Designing a minibinder for a putative addiction module antidote protein

The target is a putative addiction module antidote protein from Pseudomonadota.

Target sequence: MVKISELKRFDMADHLDSEEAIADYLSMILEEDDPEAFIQALGTVARARSMKEIAEKTGLNRESLYKALSGDSSPRYETIAKVVGALGLKIAIVPQTVH

Starting binder sequence: MKSPEEIFEEFFSGALLSEEFLEELENLSEEQFKELALLFIEFFKEEGYGMDEALFYIFLRLTFSPGPEIGKKFGKKFFRIFKKEWK

Folding the sequences together gives this model.
Amino acid sequence: MVKISELKRFDMADHLDSEEAIADYLSMILEEDDPEAFIQALGTVARARSMKEIAEKTGLNRESLYKALSGDSSPRYETIAKVVGALGLKIAIVPQTVH
Amino acid sequence: MKSPEEIFEEFFSGALLSEEFLEELENLSEEQFKELALLFIEFFKEEGYGMDEALFYIFLRLTFSPGPEIGKKFGKKFFRIFKKEWK
Repeated sequence: MVKISELKRFDMADHLDSEEAIADYLSMILEEDDPEAFIQALGTVARARSMKEIAEKTGLNRESLYKALSGDSSPRYETIAKVVGALGLKIAIVPQTVH
Repeated sequence: MKSPEEIFEEFFSGALLSEEFLEELENLSEEQFKELALLFIEFFKEEGYGMDEALFYIFLRLTFSPGPEIGKKFGKKFFRIFKKEWK
């Protein structure tokens, strides 16, 4: 059995600034056609980066962000777009026939 | 080839994962891949991770090495199994 203290850990913090990796992750979740899962994934990414930073960039109240991104609510698209933008990303619509 | 437990240990070895790591994953039967996923689930639950956090970790790890296409391909499989088996 491998103990975590004996591993050379992959440190997520070293890779949280990779907008491309974050975009790939969120896009993968979106392909599953599960809006609640996407909101939860968006929240996980935002919390890993810094909810304080995301709140400052979006102008949204930090507590409102925690609630909106919990997966138990249906946030407005405007909120989703602002959070995605604060992560350095944008949402694009593409035809289903090409990827 | 390698067992699910050997692949699990390789994932955490700290070494860069090669294209051979992809082949090892692809050679697993569906039952063996589920066994591998259960090892990850048990590990991350024991470390206090939520399901979404564990999946994000695995995705980032595979995207860093061996590469982004591997992260996307197996991230989907892990997501589906994690969602089903995490309880």

Every structure and outcome here is a computed prediction, with no measured affinity behind it.

Step 1. What happens with three binder replacements, L to W at position 60, K to R at 76 and K to N at 83? L60, in helix 4, rests against target F10 and M12, while K76 and K83, in helix 5, form salt bridges with target E31 and D34. Prediction: The modelled interface deteriorates, so the starting design remains the running best. W60 lies against target H15, L16, A21 and I22 instead, R76 keeps its bridge, and N83 only grazes D34. Either the bulkier side chain or the lost charge pair could be responsible.

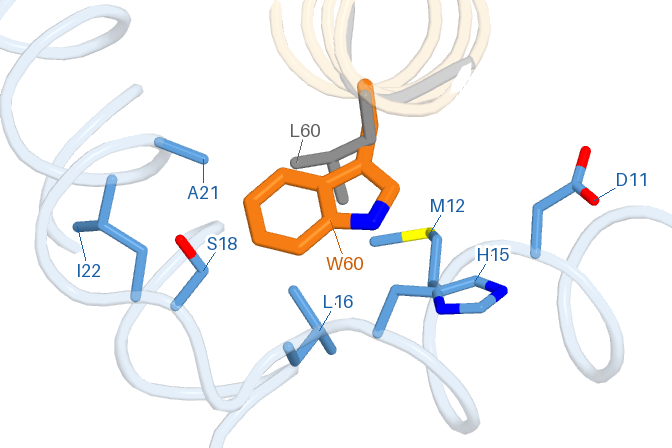
L to W at position 60 near target M12, H15, L16, A21 and I22, with the old side chain gray, the new one orange and target residues blue. In every panel, a dashed line is a polar contact in that particular model; the text goes by what most predictions agree on, which may be fewer bonds.

Step 2. How about R to K at position 61, where the helix 4 arginine leans on target F10? Prediction: The design is more likely to bind, by the model, and becomes the running best. K61 keeps both the charge and the F10 contact, and binder F64 now reaches target A21. The slimmer side chain may help the helix settle.

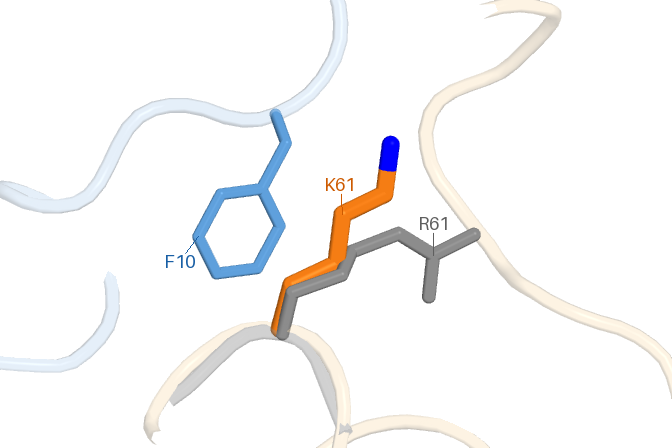
R to K at position 61 beside target F10.

Step 3. What comes of F to T at position 12, F to V at 44 and R to Y at 80? F12, in helix 1, touches target V2, F44 has no lasting partner on the target, and R80 pairs with target E32. Prediction: This variant underperforms in silico and is set aside. T12 meets target L7, V44 brushes I4, and Y80 loses E32. Binder L60 and K61 also leave target F10, so removing the aromatic rings may disturb how the helices sit.

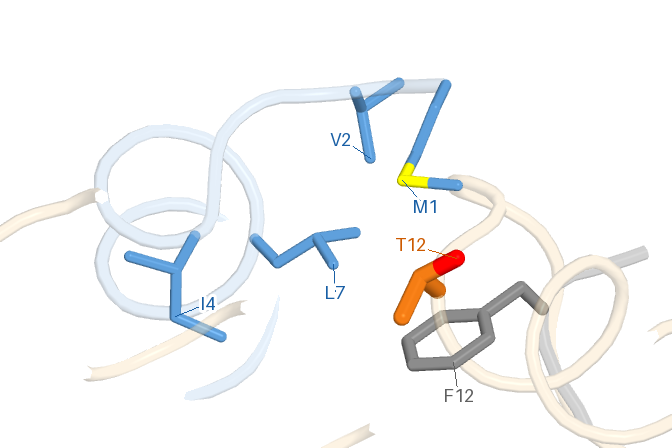
F to T at position 12 with target V2, I4 and L7.

Step 4. What follows from T to V at position 63 and P to E at 68? The old residues only skim target A21 and D24, respectively. Prediction: The modelled interaction gets weaker, and neither replacement is kept. V63 still just skims A21, but E68 puts a negative charge near target E20 and D24, and binder F79 loses target I29 and E32. Repulsion is a plausible cause, though the two replacements are not separated.

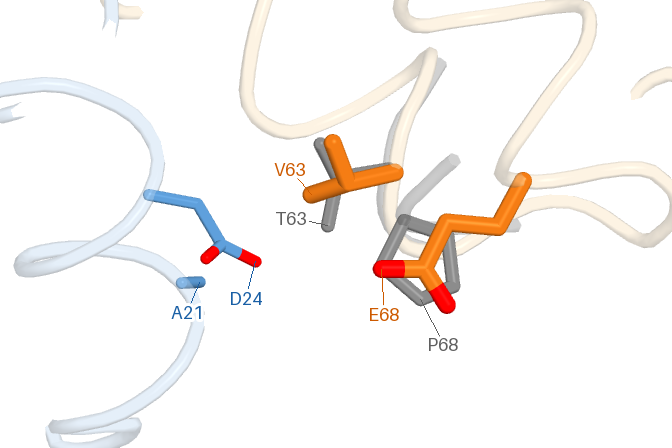
T to V at position 63 and P to E at 68, near target A21 and D24.

Step 5. How does the binder fare with F to T at position 43, F to Y at 59 and R to T at 80? F43, in helix 3, covers target V2, K3 and I4. F59, in helix 4, lies across target D24, Y25 and M28, and R80 bridges to E32. Prediction: The result is inferior by the score and is dropped. Y59 keeps its neighbours and adds a hydrogen bond to the target A21 backbone, but T43 retains only I4 and T80 touches nothing consistently. The losses may outweigh the new bond.

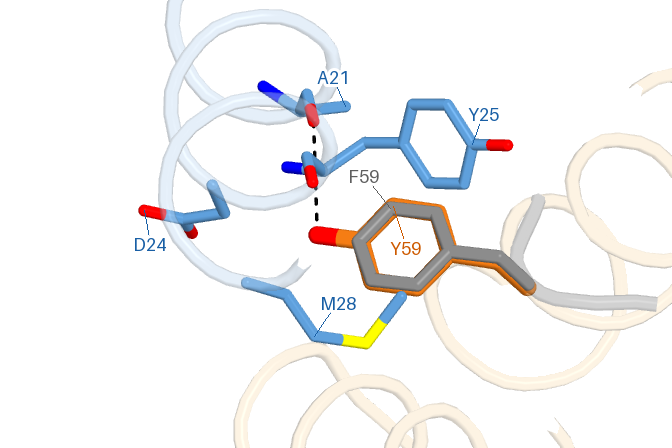
F to Y at position 59 among target A21, D24, Y25 and M28.

Step 6. What about A to E at position 15 and D to Y at 52? A15, in a loop, touches target R9, while D52, in helix 4, hydrogen bonds to target T44 and has a backbone hydrogen bond with Y25. Prediction: The modelled interface improves, and both replacements enter the running best. E15 stays against R9, and Y52 keeps the Y25 bond while spreading over target A37, Q40, A41 and T44. An acid suits the basic loop and a ring suits the alanine-lined surface, so either could contribute.

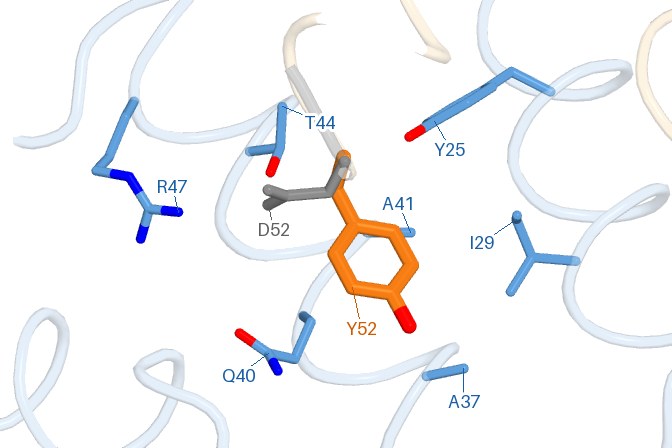
D to Y at position 52 with target Y25, A37, Q40, A41 and T44.

Step 7. What does F to R at position 59 do, given that the ring sits against target D24, Y25 and M28? Prediction: The binder is far less likely to bind, by the model, and the replacement is rejected. No reliable bound arrangement emerges. Although D24 offers an opposite charge, the Y25 and M28 surface probably needs a nonpolar partner.

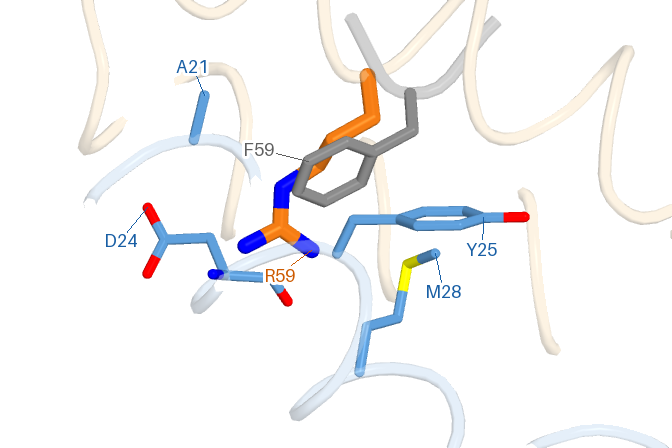
F to R at position 59 near target D24, Y25 and M28.

Step 8. What is the effect of F to E at position 56 with L to S at 60? In helix 4, F56 nestles among target M12, L16, Y25, T44 and V45, and L60 meets F10 and M12. Prediction: The modelled interaction gets much weaker, leaving the running best unchanged. The binder cannot be placed with any certainty. Burying a charge and a small polar group in this greasy patch is probably costly, though their shares are unknown.

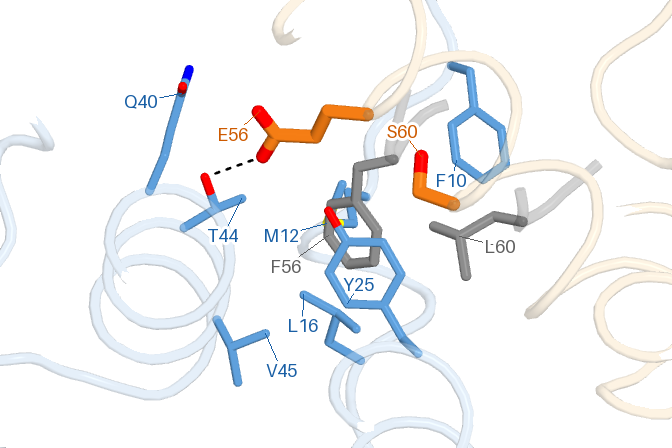
F to E at position 56 and L to S at 60, with target F10, M12, L16 and Y25.

Step 9. And F to L at position 56 alone, in the same pocket around target M12 and Y25? Prediction: Leucine outperforms phenylalanine in silico and is carried forward. L56 holds M12 and Y25 but gives up L16, T44 and V45, while binder Y52 gains target I29 and binder F8 gains I4. A smaller side chain that is still hydrophobic may let its neighbours fit more comfortably.

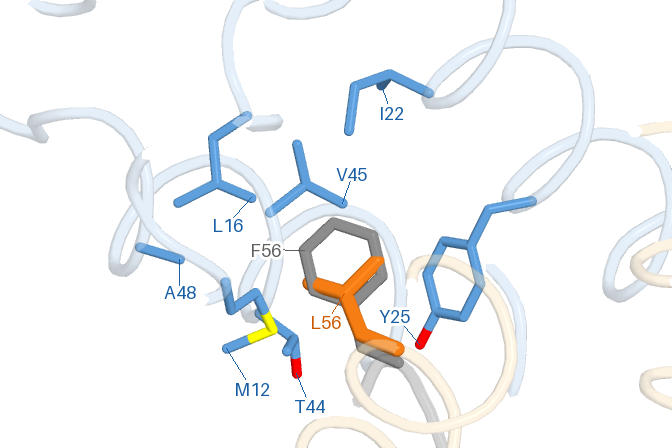
F to L at position 56 among target M12, L16, Y25, T44 and V45.

Step 10. Where do F to Y at position 43, G to A at 71 and K to Q at 87 lead? F43 touches target I4, whereas G71, in helix 5, and the terminal K87 have no regular target contact. Prediction: The trio is superior by the score and joins the running best. Y43 leaves I4, A71 just reaches target M28, and Q87 stays free. Binder E15 gains a salt bridge with target K8. Alanine may steady helix 5, but the contacts single out no replacement.

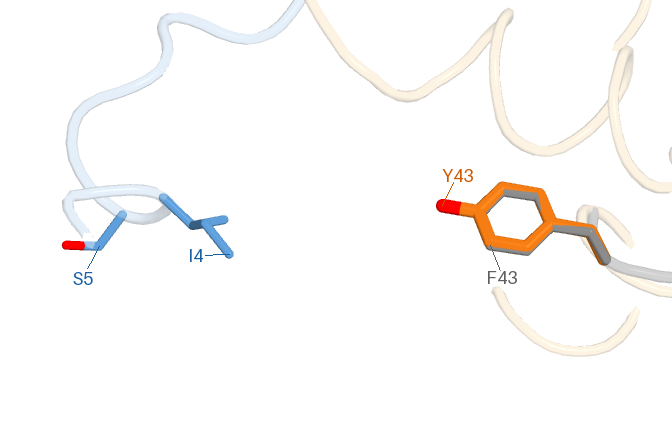
F to Y at position 43 near target I4 and S5.

Step 11. What happens with E to R at position 15, E to P at 53 and F to L at 79? E15 lies along target K8 and R9, holding K8 by a salt bridge and a backbone hydrogen bond. E53 grazes target M12 and T44, and F79, in helix 5, covers I29, E32 and A37. Prediction: The modelled interface deteriorates sharply, and the variant is discarded. R15 disengages, P53 touches T44, and L79 loses A37. Repulsion from the basic loop, a proline in helix 4 and the missing ring are all possible causes.

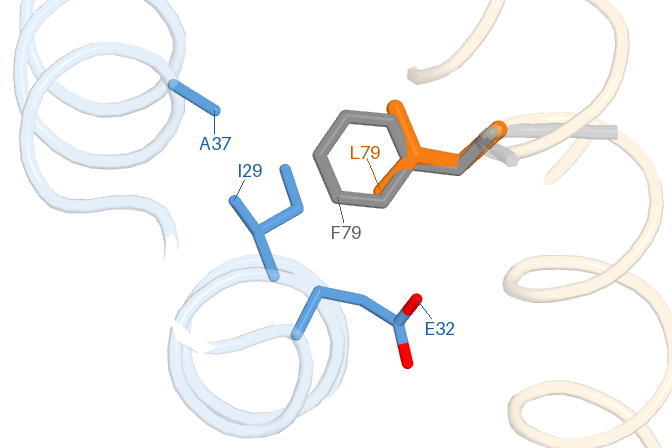
F to L at position 79 with target I29, E32 and A37.

Step 12. Does L to I at position 55 matter, where the helix 4 leucine lightly touches target Y25? Prediction: The score is about level, so L55 stays. I55 sits more firmly on Y25, but binder Y52 loses target I29, and the two shifts may cancel.

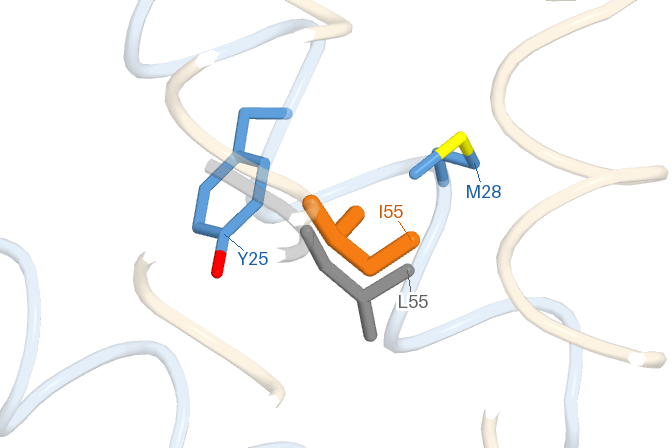
L to I at position 55 beside target Y25 and M28.

Step 13. What about Y to L at position 52, whose ring spans target I29, A37, Q40, A41 and T44? Prediction: The modelled interaction is essentially unchanged, and Y52 is retained. L52 keeps A37, Q40, A41 and the backbone bond with Y25, while binder E53 and L55 pick up contacts nearby. A sizeable nonpolar side chain seems sufficient.

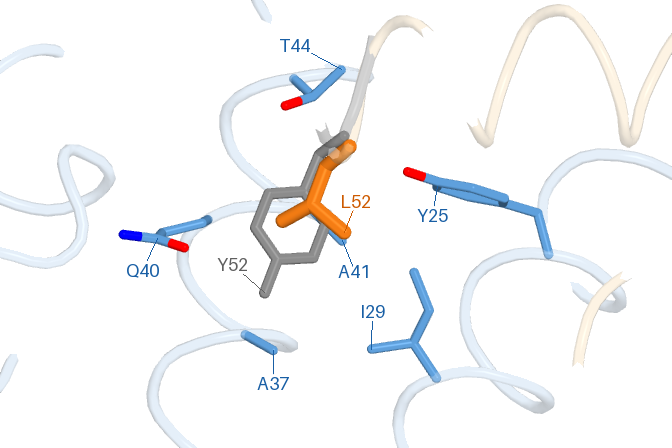
Y to L at position 52 with target Y25, A37, Q40 and A41.

Step 14. How do Y to I at position 57, F to V at 64 and F to Q at 79 play out? Y57, in helix 4, lies on target F10 and M12 and hydrogen bonds to the F10 backbone. F64 touches target H15 and A21, and F79 covers I29, E32 and A37. Prediction: The design badly underperforms in silico and is not kept. I57 loses the hydrogen bond, V64 loses A21, and Q79 makes only glancing contact. The bridge from binder E15 to target K8 also disappears. Shedding several rings probably leaves too little surface buried.

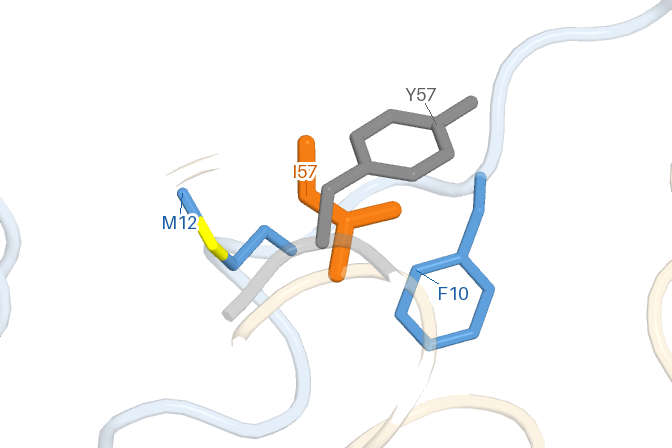
Y to I at position 57 against target F10 and M12.

Step 15. What does Y to F at position 52 change on the target surface running from I29 to T44? Prediction: The binder is about as likely to bind, by the model, so tyrosine remains. F52 reproduces all the contacts, including the backbone bond with target Y25, which suggests that the hydroxyl adds little.

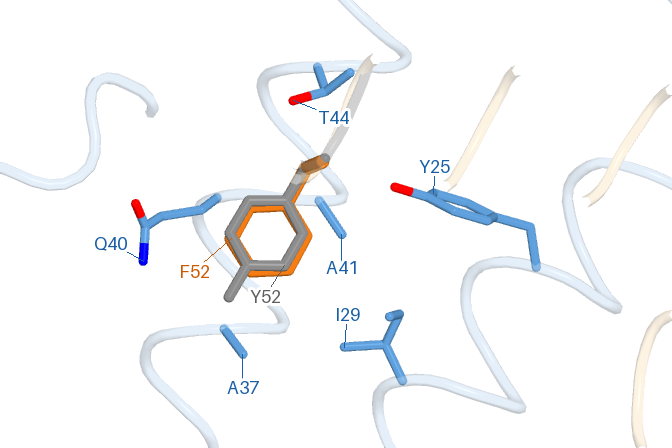
Y to F at position 52 with target Y25, I29, A37, Q40, A41 and T44.

Step 16. What results from Y to T at position 57 with F to Q at 79? The old rings meet target F10 and M12, and target I29, E32 and A37, respectively. Prediction: The pair is far inferior by the score, and the running best stands. T57 keeps only F10, without the hydrogen bond, and Q79 keeps only I29. Binder F64 is intact this time, so changing 57 and 79 is enough for a large loss, probably through poorer nonpolar coverage.

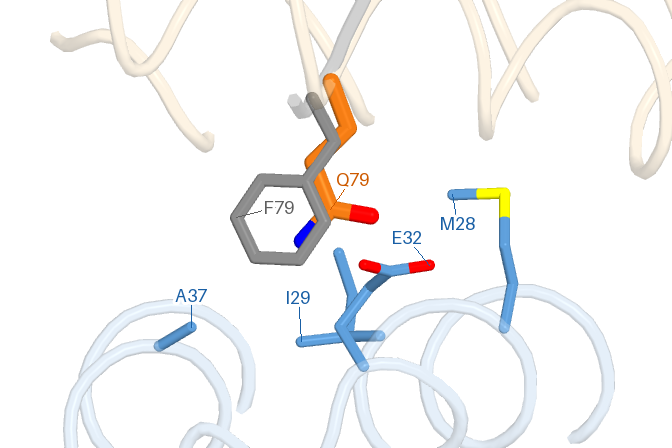
F to Q at position 79 near target M28, I29, E32 and A37.

Step 17. How about R to K at position 80, where the helix 5 arginine forms a salt bridge with target E32? Prediction: The modelled interface holds steady, and R80 stays. K80 still touches E32 but without the bridge, so that pairing appears dispensable, at least while the positive charge remains.

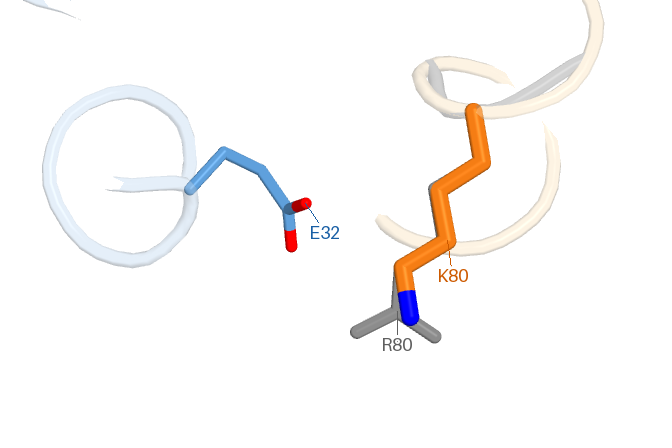
R to K at position 80 beside target E32.

Step 18. What happens with E to D at position 15, where the glutamate bonds to target K8 and rests along R9? Prediction: The two perform alike in silico, and E15 is kept. The shorter D15 only brushes target K8, R9 and F10, suggesting that close contact here contributes little.

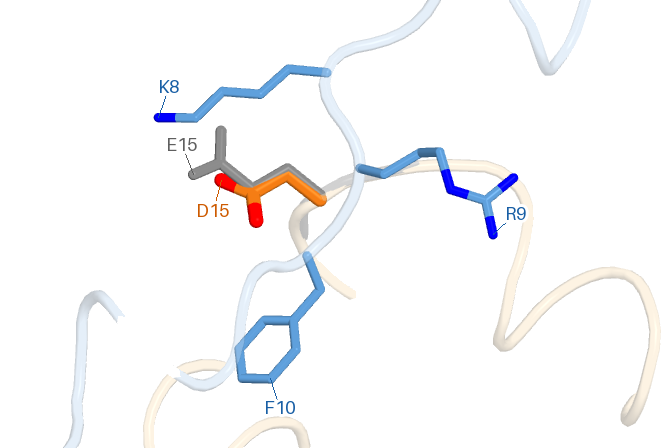
E to D at position 15 near target K8, R9 and F10.

Step 19. And E to V at position 15, facing the same target K8 and R9? Prediction: The modelled interaction stays about as strong, and the running best is unchanged. V15 touches K8 without a salt bridge or backbone bond, so even the negative charge seems optional.

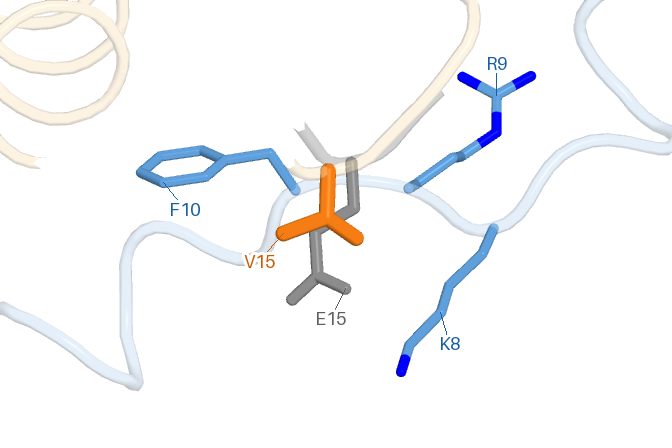
E to V at position 15 near target K8, R9 and F10.

The overall best is the design from step 10, far superior to the start by the score and with a confidently predicted interface. It carries E15, Y43, Y52, L56, K61, A71 and Q87.

Final binder sequence: MKSPEEIFEEFFSGELLSEEFLEELENLSEEQFKELALLFIEYFKEEGYGMYEALLYIFLKLTFSPGPEIAKKFGKKFFRIFKKEWQ

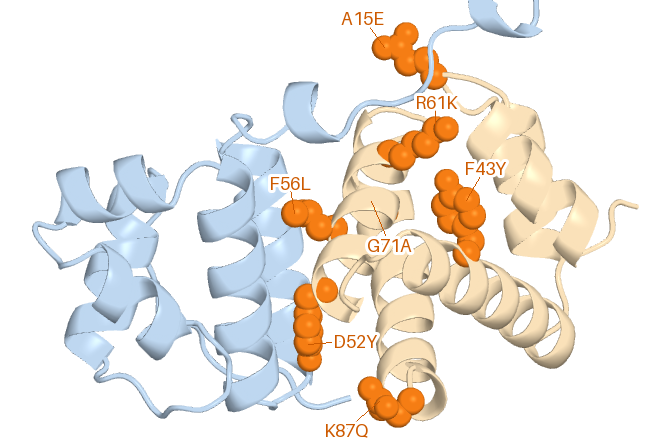
The final complex, with the target pale blue, the binder pale orange and the side chains that differ from the start as orange spheres.

For this target, the predictions favor a hydrophobic face on binder helix 4. That means phenylalanine at 59 against target Y25 and M28, leucine over phenylalanine at 56 against M12 and Y25, and tyrosine, phenylalanine or leucine at 52 over A37 and A41. Lysine is preferred to arginine at 61, beside target F10. Binder Y57 and L60 on target F10 and M12, F64 on H15 and A21, and F79 on I29 and A37 look worth keeping, although they are only ever replaced in combinations.

In helix 5, binder K72, K76, R80 and K83 complement target D24, E31, E32 and D34, with lysine serving equally well at 80. Position 15 accepts glutamate, aspartate or valine. The predictions argue most directly against arginine at 59. On the evidence of combined replacements, they also disfavor charged or small polar side chains at 56 and 60, an acid at 68 near target E20 and D24, and stripping the rings from 57 and 79.